# Mutations in a minibinder against a bacterial PIN domain

A leucine near the start of a target helix lies against several of the binder's nonpolar side chains. It belongs to a bacterial PIN domain-containing protein, here paired with an 86-residue minibinder. All structures and binding outcomes below are computed, not measured in the laboratory.

Target: MFISKRFMKRKVYIETSVISYVTARPSKTILGAAHQQLTLAWWETRSQYDLVVSELVLRECGAGNPDAAKKRLTVLHDVPLILITEQALKIANSLIEKGIVLAKAAEDALHIAIATVHGVDYLLT

Starting binder: HESEEVKEFKEEAKWFLDRAEAAVEATGDPEVENLYEELKTLFKEMVKAIEEGDEEATKKLKELEPRLLKILYKLAPYIFLIPFKN

Structure prediction before any mutation:
Amino acid sequence: MFISKRFMKRKVYIETSVISYVTARPSKTILGAAHQQLTLAWWETRSQYDLVVSELVLRECGAGNPDAAKKRLTVLHDVPLILITEQALKIANSLIEKGIVLAKAAEDALHIAIATVHGVDYLLT
Amino acid sequence: HESEEVKEFKEEAKWFLDRAEAAVEATGDPEVENLYEELKTLFKEMVKAIEEGDEEATKKLKELEPRLLKILYKLAPYIFLIPFKN
Repeated sequence: MFISKRFMKRKVYIETSVISYVTARPSKTILGAAHQQLTLAWWETRSQYDLVVSELVLRECGAGNPDAAKKRLTVLHDVPLILITEQALKIANSLIEKGIVLAKAAEDALHIAIATVHGVDYLLT
Repeated sequence: HESEEVKEFKEEAKWFLDRAEAAVEATGDPEVENLYEELKTLFKEMVKAIEEGDEEATKKLKELEPRLLKILYKLAPYIFLIPFKN
């Protein structure tokens, strides 16, 4: 079935911190609370976009406190999953080897690499 | 020597400031630049109030909060979505 390009939405890669803000209890700090409010306000507009998460984001959302992880995974239930490819692993390793990303930030390099390979339009962090 | 409260505020503020600065560079929009400059000024006022830490400072922070939210809501369309270009 052919789908017209006029219905193609921009693709947004969702990072774990966004899901954490959407599901977290109210922050006690002024800036933390403001960050949560703004993230929730954006989240309510998400139908304008095609949201994706990677296997890496899913793993991060499933970690930590079990009750908090369950809330994060519930939010992701209907969000399409994109896979970690060998090309993404090569790109991530290259970023670290070239010194563009520190080795201790290897997960950040992998997020960037996955987003690059899948041609997302935006990163939401 | 900074208090833990000041350190926490500055850490949280960095997320907003870095994103607003990037938005200024990406858009070249004078309105976005004005919002960024206002945000920087506001954060400096808030740091001073946190450093003072007395009842007058607490009252000042509450007075600044509505202005903070107004600035941040205007910046929101620019600071959450980071263009991912090849």

That leucine is target Leu31. The binder's three helices meet the target surface from Thr29 to Leu38, while a short binder strand and the following loop run alongside the target's final segment, Val120 to Thr125. Every mutation is in the binder and is made on the best design so far.

## Phe16Tyr + Leu69Met

Phe16Tyr + Leu69Met is predicted to be favorable for binding. In helix 1, Phe16 touches only target His35; tyrosine keeps that contact, reaches Leu31 and hydrogen-bonds to the backbone of both. In helix 3, the longer, flexible methionine extends from target Ala34 to Gln37 and Leu38. Either change could explain the gain, and both are carried forward.

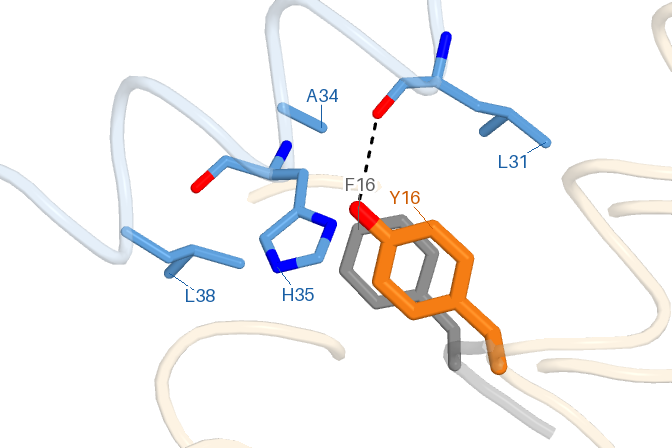
Phe16Tyr beside target Leu31, Ala34, His35 and Leu38, with the old side chain gray, the new one orange and target residues blue. The close-ups each come from a single predicted structure, whose polar contacts are dashed; the text follows the consensus of the predictions, so the two can differ.

## Glu12Thr + Tyr73Leu

Glu12Thr + Tyr73Leu appears, in the model, to hurt binding badly. The shorter threonine in helix 1 still touches target Leu31 but loses the hydrogen bond and packing with Thr29. Leu73 in helix 3 retains target Leu38 but cannot hydrogen-bond to Gln37. Binder Tyr16 also loses its bonds to the target backbone. These losses may add up, and the pair is dropped.

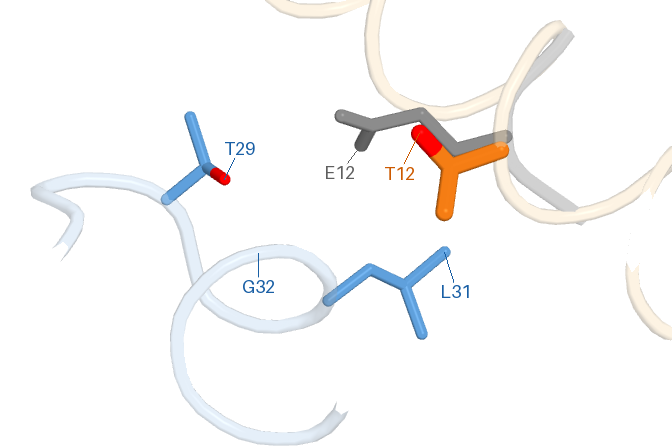
Glu12Thr beside target Thr29, Leu31 and Gly32.

## Glu8Trp + Phe84Tyr

Against the best design so far, Glu8Trp + Phe84Tyr loses on predicted affinity. Glu8 in helix 1 rests against target Thr29, which tryptophan only grazes. In the loop, Tyr84 keeps the phenylalanine's contacts and adds hydrogen bonds to target Thr116 and the Ile112 backbone. Burying a hydroxyl may cost more than those bonds return, although the tryptophan could equally be responsible.

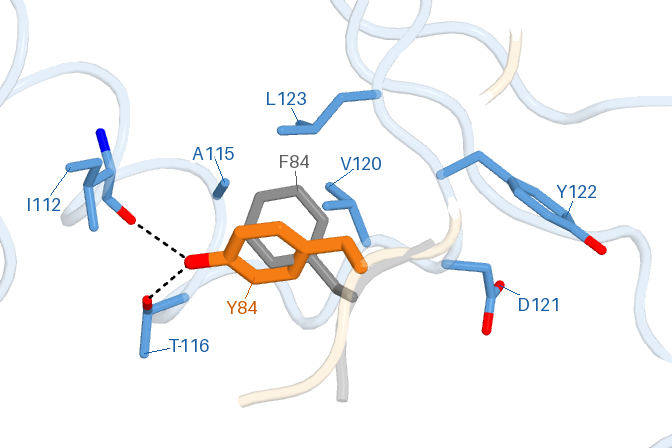
Phe84Tyr among target Ile112, Ala115, Thr116 and Val120 to Leu123.

## Trp15Tyr + Arg19Ser + Met69Phe + Leu81Pro

With Trp15Tyr + Arg19Ser + Met69Phe + Leu81Pro, binding is expected to be much poorer. Pro81 keeps target Tyr122 but gives up Val12 and Leu124, and the nearby backbone bond between binder Phe80 and target Thr125 disappears. Proline suits strands poorly and may distort this one. Tyr15 also loses target His35, Phe69 loses Ala34, and Ser19 drops a marginal contact with Thr125, so no single cause is established.

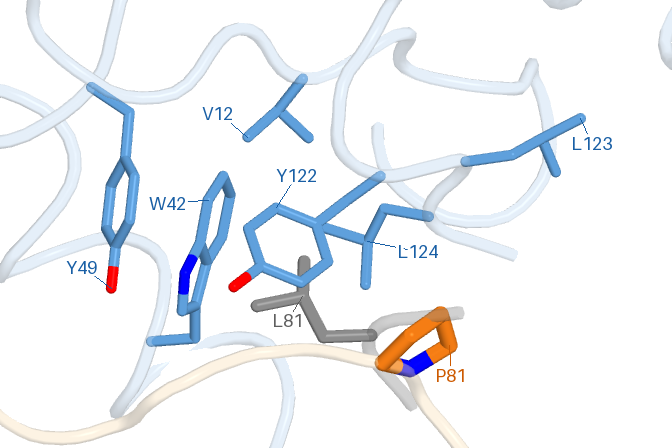
Leu81Pro beside target Val12, Trp42, Tyr49 and Tyr122 to Leu124.

## Met46Ala + Phe84Tyr

Met46Ala + Phe84Tyr amounts to a large downgrade in predicted binding. Met46 in helix 2 covers target Ile30, which alanine is too short to reach. Tyr84 forms the same extra hydrogen bonds as before. The steeper fall with this partner suggests that covering Ile30 matters, although tyrosine's own effect is not isolated.

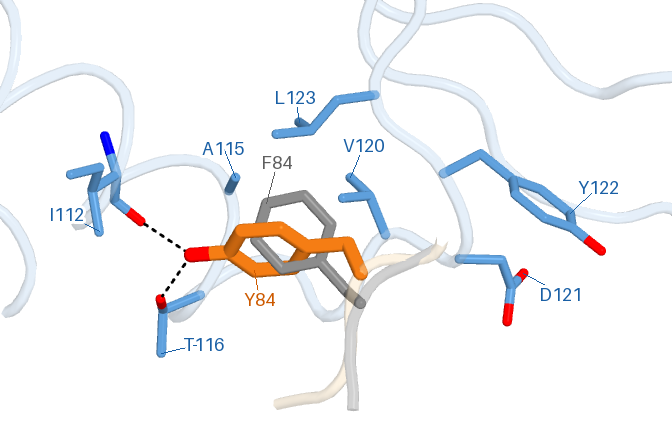
Phe84Tyr with target Ile112, Ala115, Thr116 and Val120 to Leu123.

## Phe84Ile + Lys85Asn

The Phe84Ile + Lys85Asn variant gains predicted affinity. Isoleucine loses target Leu123 but retains Ala115, Thr116, Val120, Tyr122 and the backbone bond to Asp121. Lys85 has no lasting contact, whereas asparagine nestles against target Thr116 and Gly119 and hydrogen-bonds to the backbone of Ala115, Thr116 and Val120. Its short amide plausibly suits the exposed backbone at this helix end. Both mutations are kept.

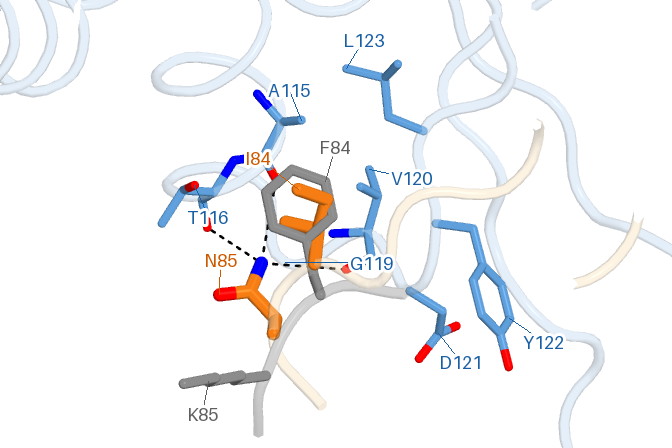
Phe84Ile + Lys85Asn beside target Ala115, Thr116 and Gly119 to Leu123.

## Tyr16Phe + Ile84Val

Tyr16Phe + Ile84Val is predicted to be neutral for binding. Phe16 trades target Leu31 and the hydroxyl's backbone bonds for packing against His35. Valine keeps the isoleucine's contacts and also touches target Leu123. The hydroxyl at 16 therefore looks dispensable here, and a smaller branched side chain seems adequate at 84. The best design so far stands.

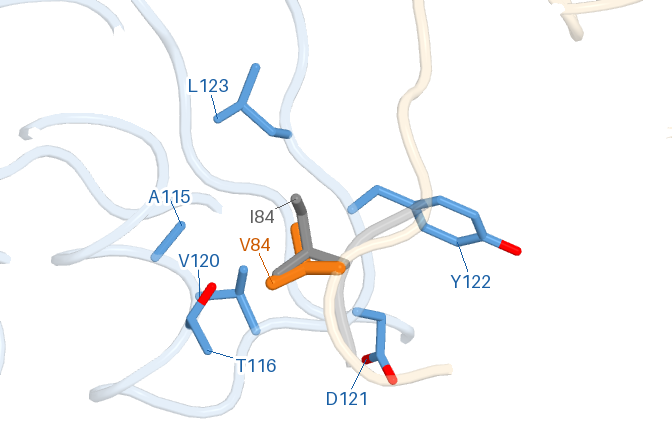
Ile84Val among target Ala115, Thr116 and Val120 to Leu123.

## Leu72Ile + Phe80His

Leu72Ile + Phe80His seems binding-neutral in the model. Both positions lie in helix 3, and Ile72 meets target Leu38 as leucine does. His80 loses Leu38 but keeps His35 and the backbone pairing with Thr125, adding another hydrogen bond to that backbone. This may offset the lost packing and the target bonds that binder Tyr16 gives up. Neither change is retained.

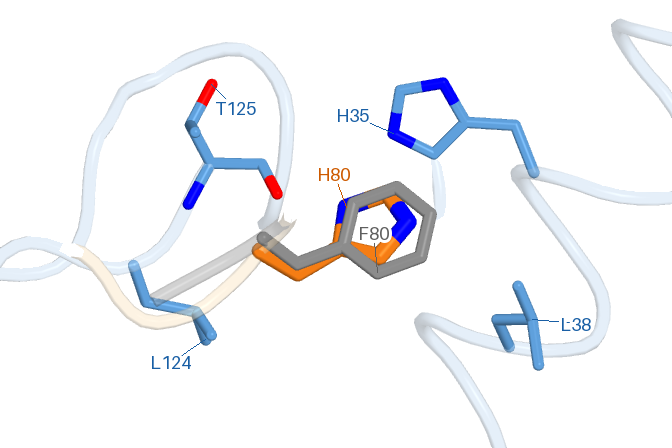
Phe80His beside target His35, Leu38, Leu124 and Thr125.

## Leu61Asn + Ile84Phe

Relative to the best design so far, Leu61Asn + Ile84Phe has lower predicted affinity. Leu61 in helix 3 lies against target Ile30, which the polar asparagine scarcely reaches. The restored Phe84 adds target Ile112 and Leu123, but binder Asn85 loses its bond to Thr116 and binder Phe80 its bond to Thr125. Poorer cover of Ile30, a shifted loop, or both may be responsible.

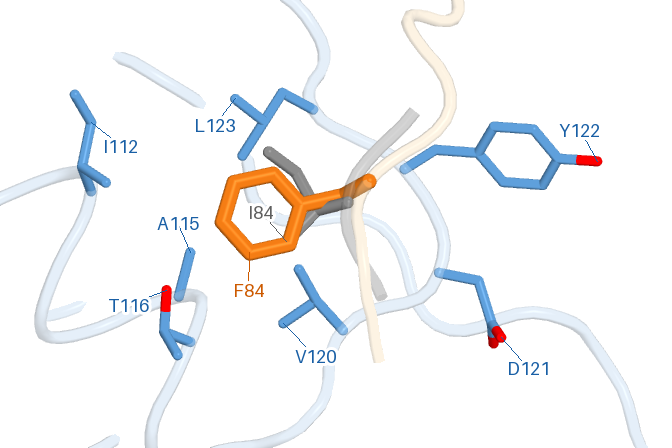
Ile84Phe among target Ile112, Ala115, Thr116 and Val120 to Leu123.

## Phe9Leu + Ala13Gly + Tyr73His + Phe80Tyr

If Phe9Leu + Ala13Gly + Tyr73His + Phe80Tyr is made, the model expects poorer binding. The mutated positions keep their partners: 9 and, faintly, 13 meet target Leu31, 73 meets Leu38, and 80 meets His35, Leu38 and Thr125. However, binder Glu12 loses target Thr29, and binder Tyr16 loses its bond to Leu31. Helix 1 may be loosened by the flexible glycine and the smaller side chain at 9.

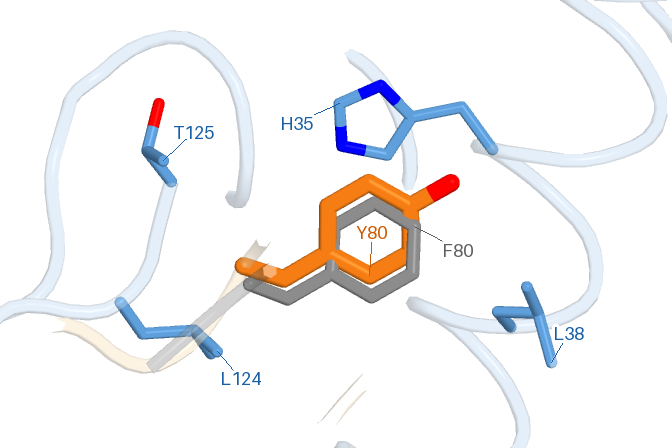
Phe80Tyr beside target His35, Leu38, Leu124 and Thr125.

## Ile82Ser + Pro83Ile

Ile82Ser + Pro83Ile can be read as a neutral change in predicted binding. In the strand, serine gives up side-chain packing with target Leu123 but preserves the backbone pairing. Ile83 settles against target Tyr122, which proline only brushes. One nonpolar contact may simply replace another, and the pair is not adopted.

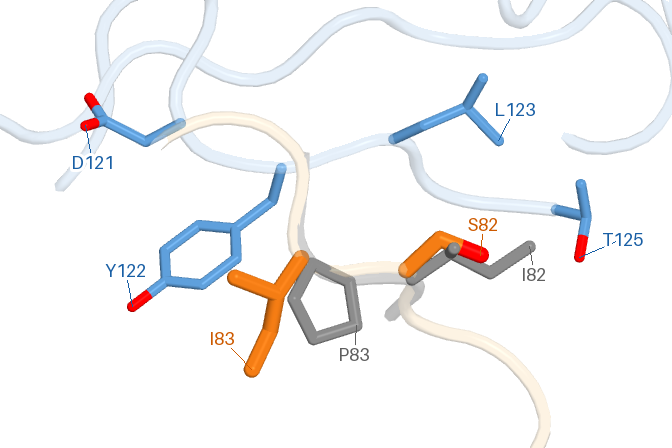
Ile82Ser + Pro83Ile along target Asp121, Tyr122, Leu123 and Thr125.

## Ile84Ser + Asn85Tyr

The Ile84Ser + Asn85Tyr variant loses predicted affinity. Serine retains only target Val120 and the backbone bond to Asp121, leaving Ala115, Thr116 and Tyr122. Tyr85 makes no stable contact in place of the asparagine's hydrogen bonds. The loop thus sheds both nonpolar and polar interactions, which probably explains the decline.

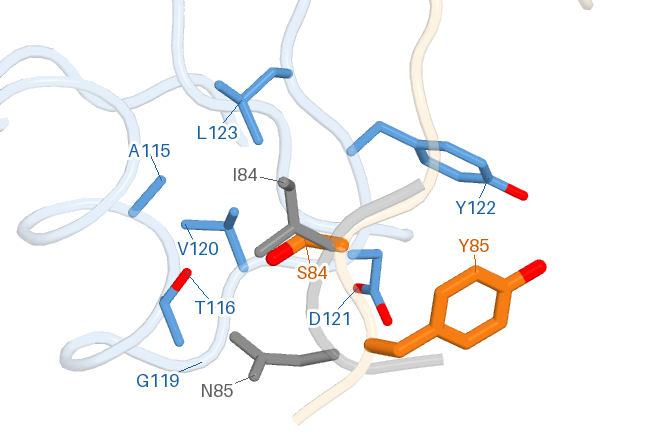
Ile84Ser + Asn85Tyr beside target Ala115, Thr116 and Gly119 to Leu123.

## Glu65Asp + Asn85Arg

Glu65Asp + Asn85Arg is computed to be neutral for binding. Shortening Glu65 in helix 3 removes only a faint contact with target Ile30. Arginine replaces the asparagine's bonds with one to the target Gly119 backbone and a salt bridge to Asp121, but approaches the positively charged target Lys5. These effects may balance, and neither mutation is kept.

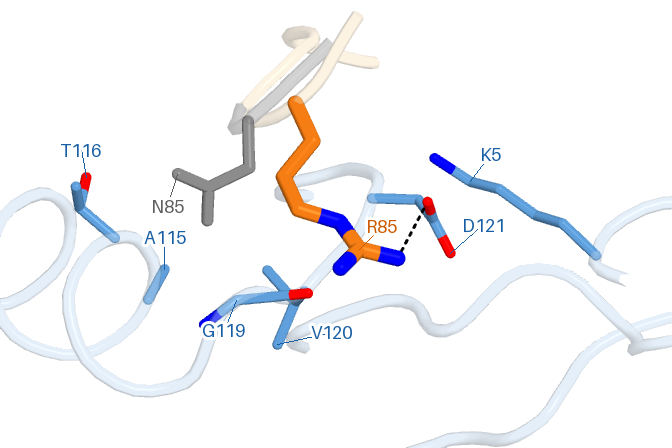
Asn85Arg among target Lys5, Ala115, Thr116 and Gly119 to Asp121.

## Ile50Leu + Tyr78Asn + Phe80Leu + Asn86Gln

Ile50Leu + Tyr78Asn + Phe80Leu + Asn86Gln appears to help binding in the model. Positions 50 and 78, in helices 2 and 3, have no steady target contact before or after. Leu80 keeps target Leu38 and Thr125 but releases His35, which binder Tyr16 now touches; binder Leu81 gains target Trp42. Unlike asparagine, the longer Gln86 hydrogen-bonds to the target Asp121 backbone. That bond and the repacking may both contribute, and all four mutations are carried forward.

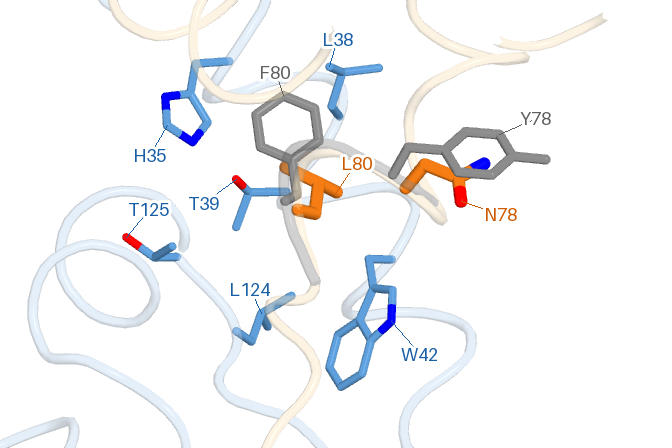
Phe80Leu and Tyr78Asn with target His35, Leu38, Thr39, Trp42, Leu124 and Thr125.

## Glu8Gln + Phe9Lys + Glu65Ile + Leu72Gln

Against the best design so far, Glu8Gln + Phe9Lys + Glu65Ile + Leu72Gln loses heavily on predicted affinity. The variant cannot be placed reliably on the target, so its contacts are unknown. Beforehand, Glu8 meets target Thr29, Phe9 meets Leu31, Glu65 grazes Ile30 and Leu72 meets Leu38. Putting charged or polar groups against the two target leucines is a plausible cause.

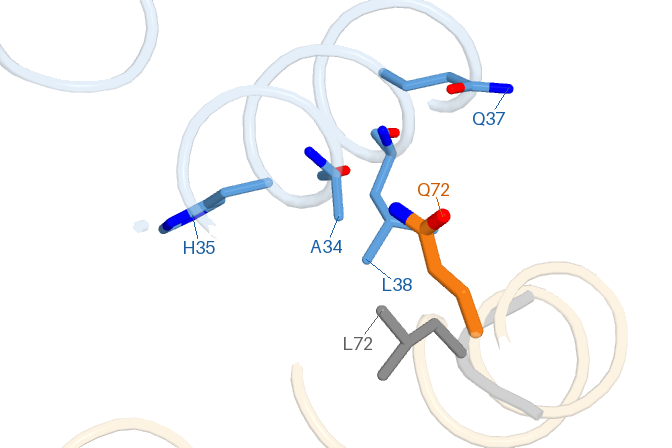
Leu72Gln, with the variant overlaid on the earlier design's pose, beside target Ala34, His35, Gln37 and Leu38.

## Tyr16Ser + Ile82Lys

With Tyr16Ser + Ile82Lys, predicted binding is poorer. Serine loses all of the tyrosine's contacts with target Leu31 and His35. Lys82 keeps the backbone pairing with target Leu123 but loses packing against Leu123 and Thr125, and binder Asn85 and Gln86 also shed contacts. Since an earlier design tolerates serine at 82, the missing ring at 16 is a likely contributor, though lysine may carry its own cost.

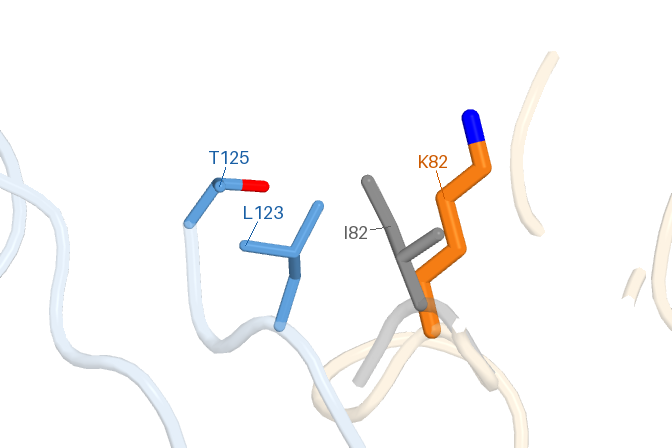
Ile82Lys beside target Leu123 and Thr125.

## Glu12Phe + Leu80Phe

Glu12Phe + Leu80Phe amounts to a neutral change in predicted binding. Phe12 gives up target Thr29, keeps Leu31 and adds Ala34, while Phe80 adds target His35, Thr39 and Trp42. Binder Tyr16 exchanges its backbone bonds for one to the His35 side chain. The extra packing may compensate for lost hydrogen bonds, so the Thr29 bond seems replaceable. The pair is not adopted.

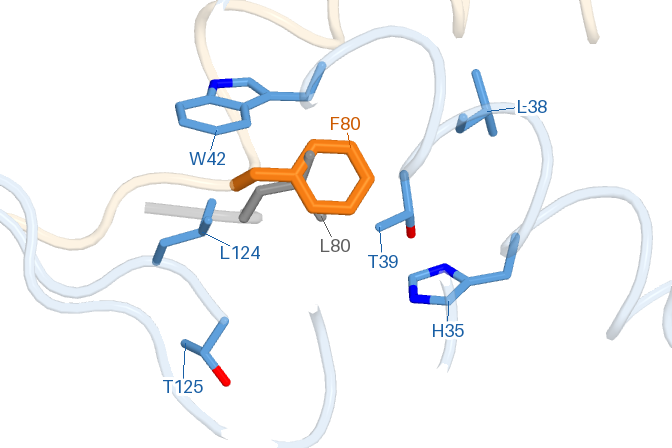
Leu80Phe among target His35, Leu38, Thr39, Trp42, Leu124 and Thr125.

## The final design and what the target favors

The best design overall carries Phe16Tyr + Ile50Leu + Leu69Met + Tyr78Asn + Phe80Leu + Phe84Ile + Lys85Asn + Asn86Gln. It is predicted to bind far better than the starting binder, with a confidently modelled interface.

Final binder: HESEEVKEFKEEAKWYLDRAEAAVEATGDPEVENLYEELKTLFKEMVKALEEGDEEATKKLKELEPRLMKILYKLAPNILLIPINQ

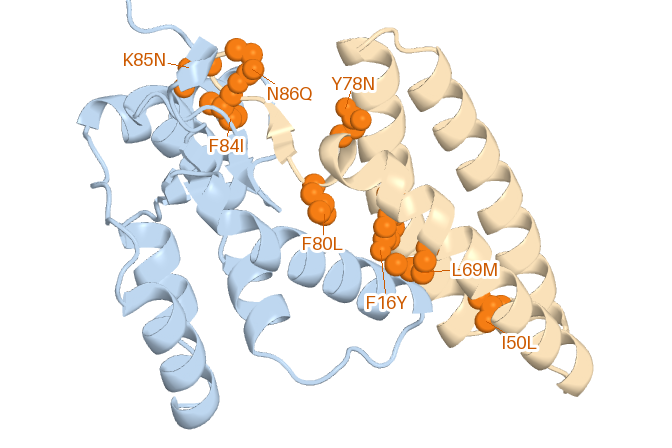
The whole final complex, with the target pale blue, the binder pale orange and side chains that differ from the start as orange spheres.

Because mutations always come in groups, preferences at single positions remain inferences. On the helical surface, the predictions favor nonpolar cover: binder Phe9 and Phe43 over target Leu31, Met46 and Leu61 over Ile30, and Met69, Tyr73 and leucine or isoleucine at 72 over Leu38. They also favor aromatic rings at binder 15 and 16, beside target His35.

Along the target's final segment, they favor backbone pairing from binder 80, 82 and 84, with leucine at 81 against target Tyr122 and Leu124. Side chains at 80, 82 and 83 have some latitude. Position 84 suits a branched nonpolar residue, isoleucine or valine, followed by polar residues that reach the target backbone: asparagine or arginine at 85 and glutamine at 86.

The predictions disfavor designs with small or polar replacements over target Ile30, Leu31 and Leu38, glycine in helix 1, proline at binder 81, serine at 16, or serine or tyrosine at 84. Added hydrogen bonds alone do not ensure better predicted binding.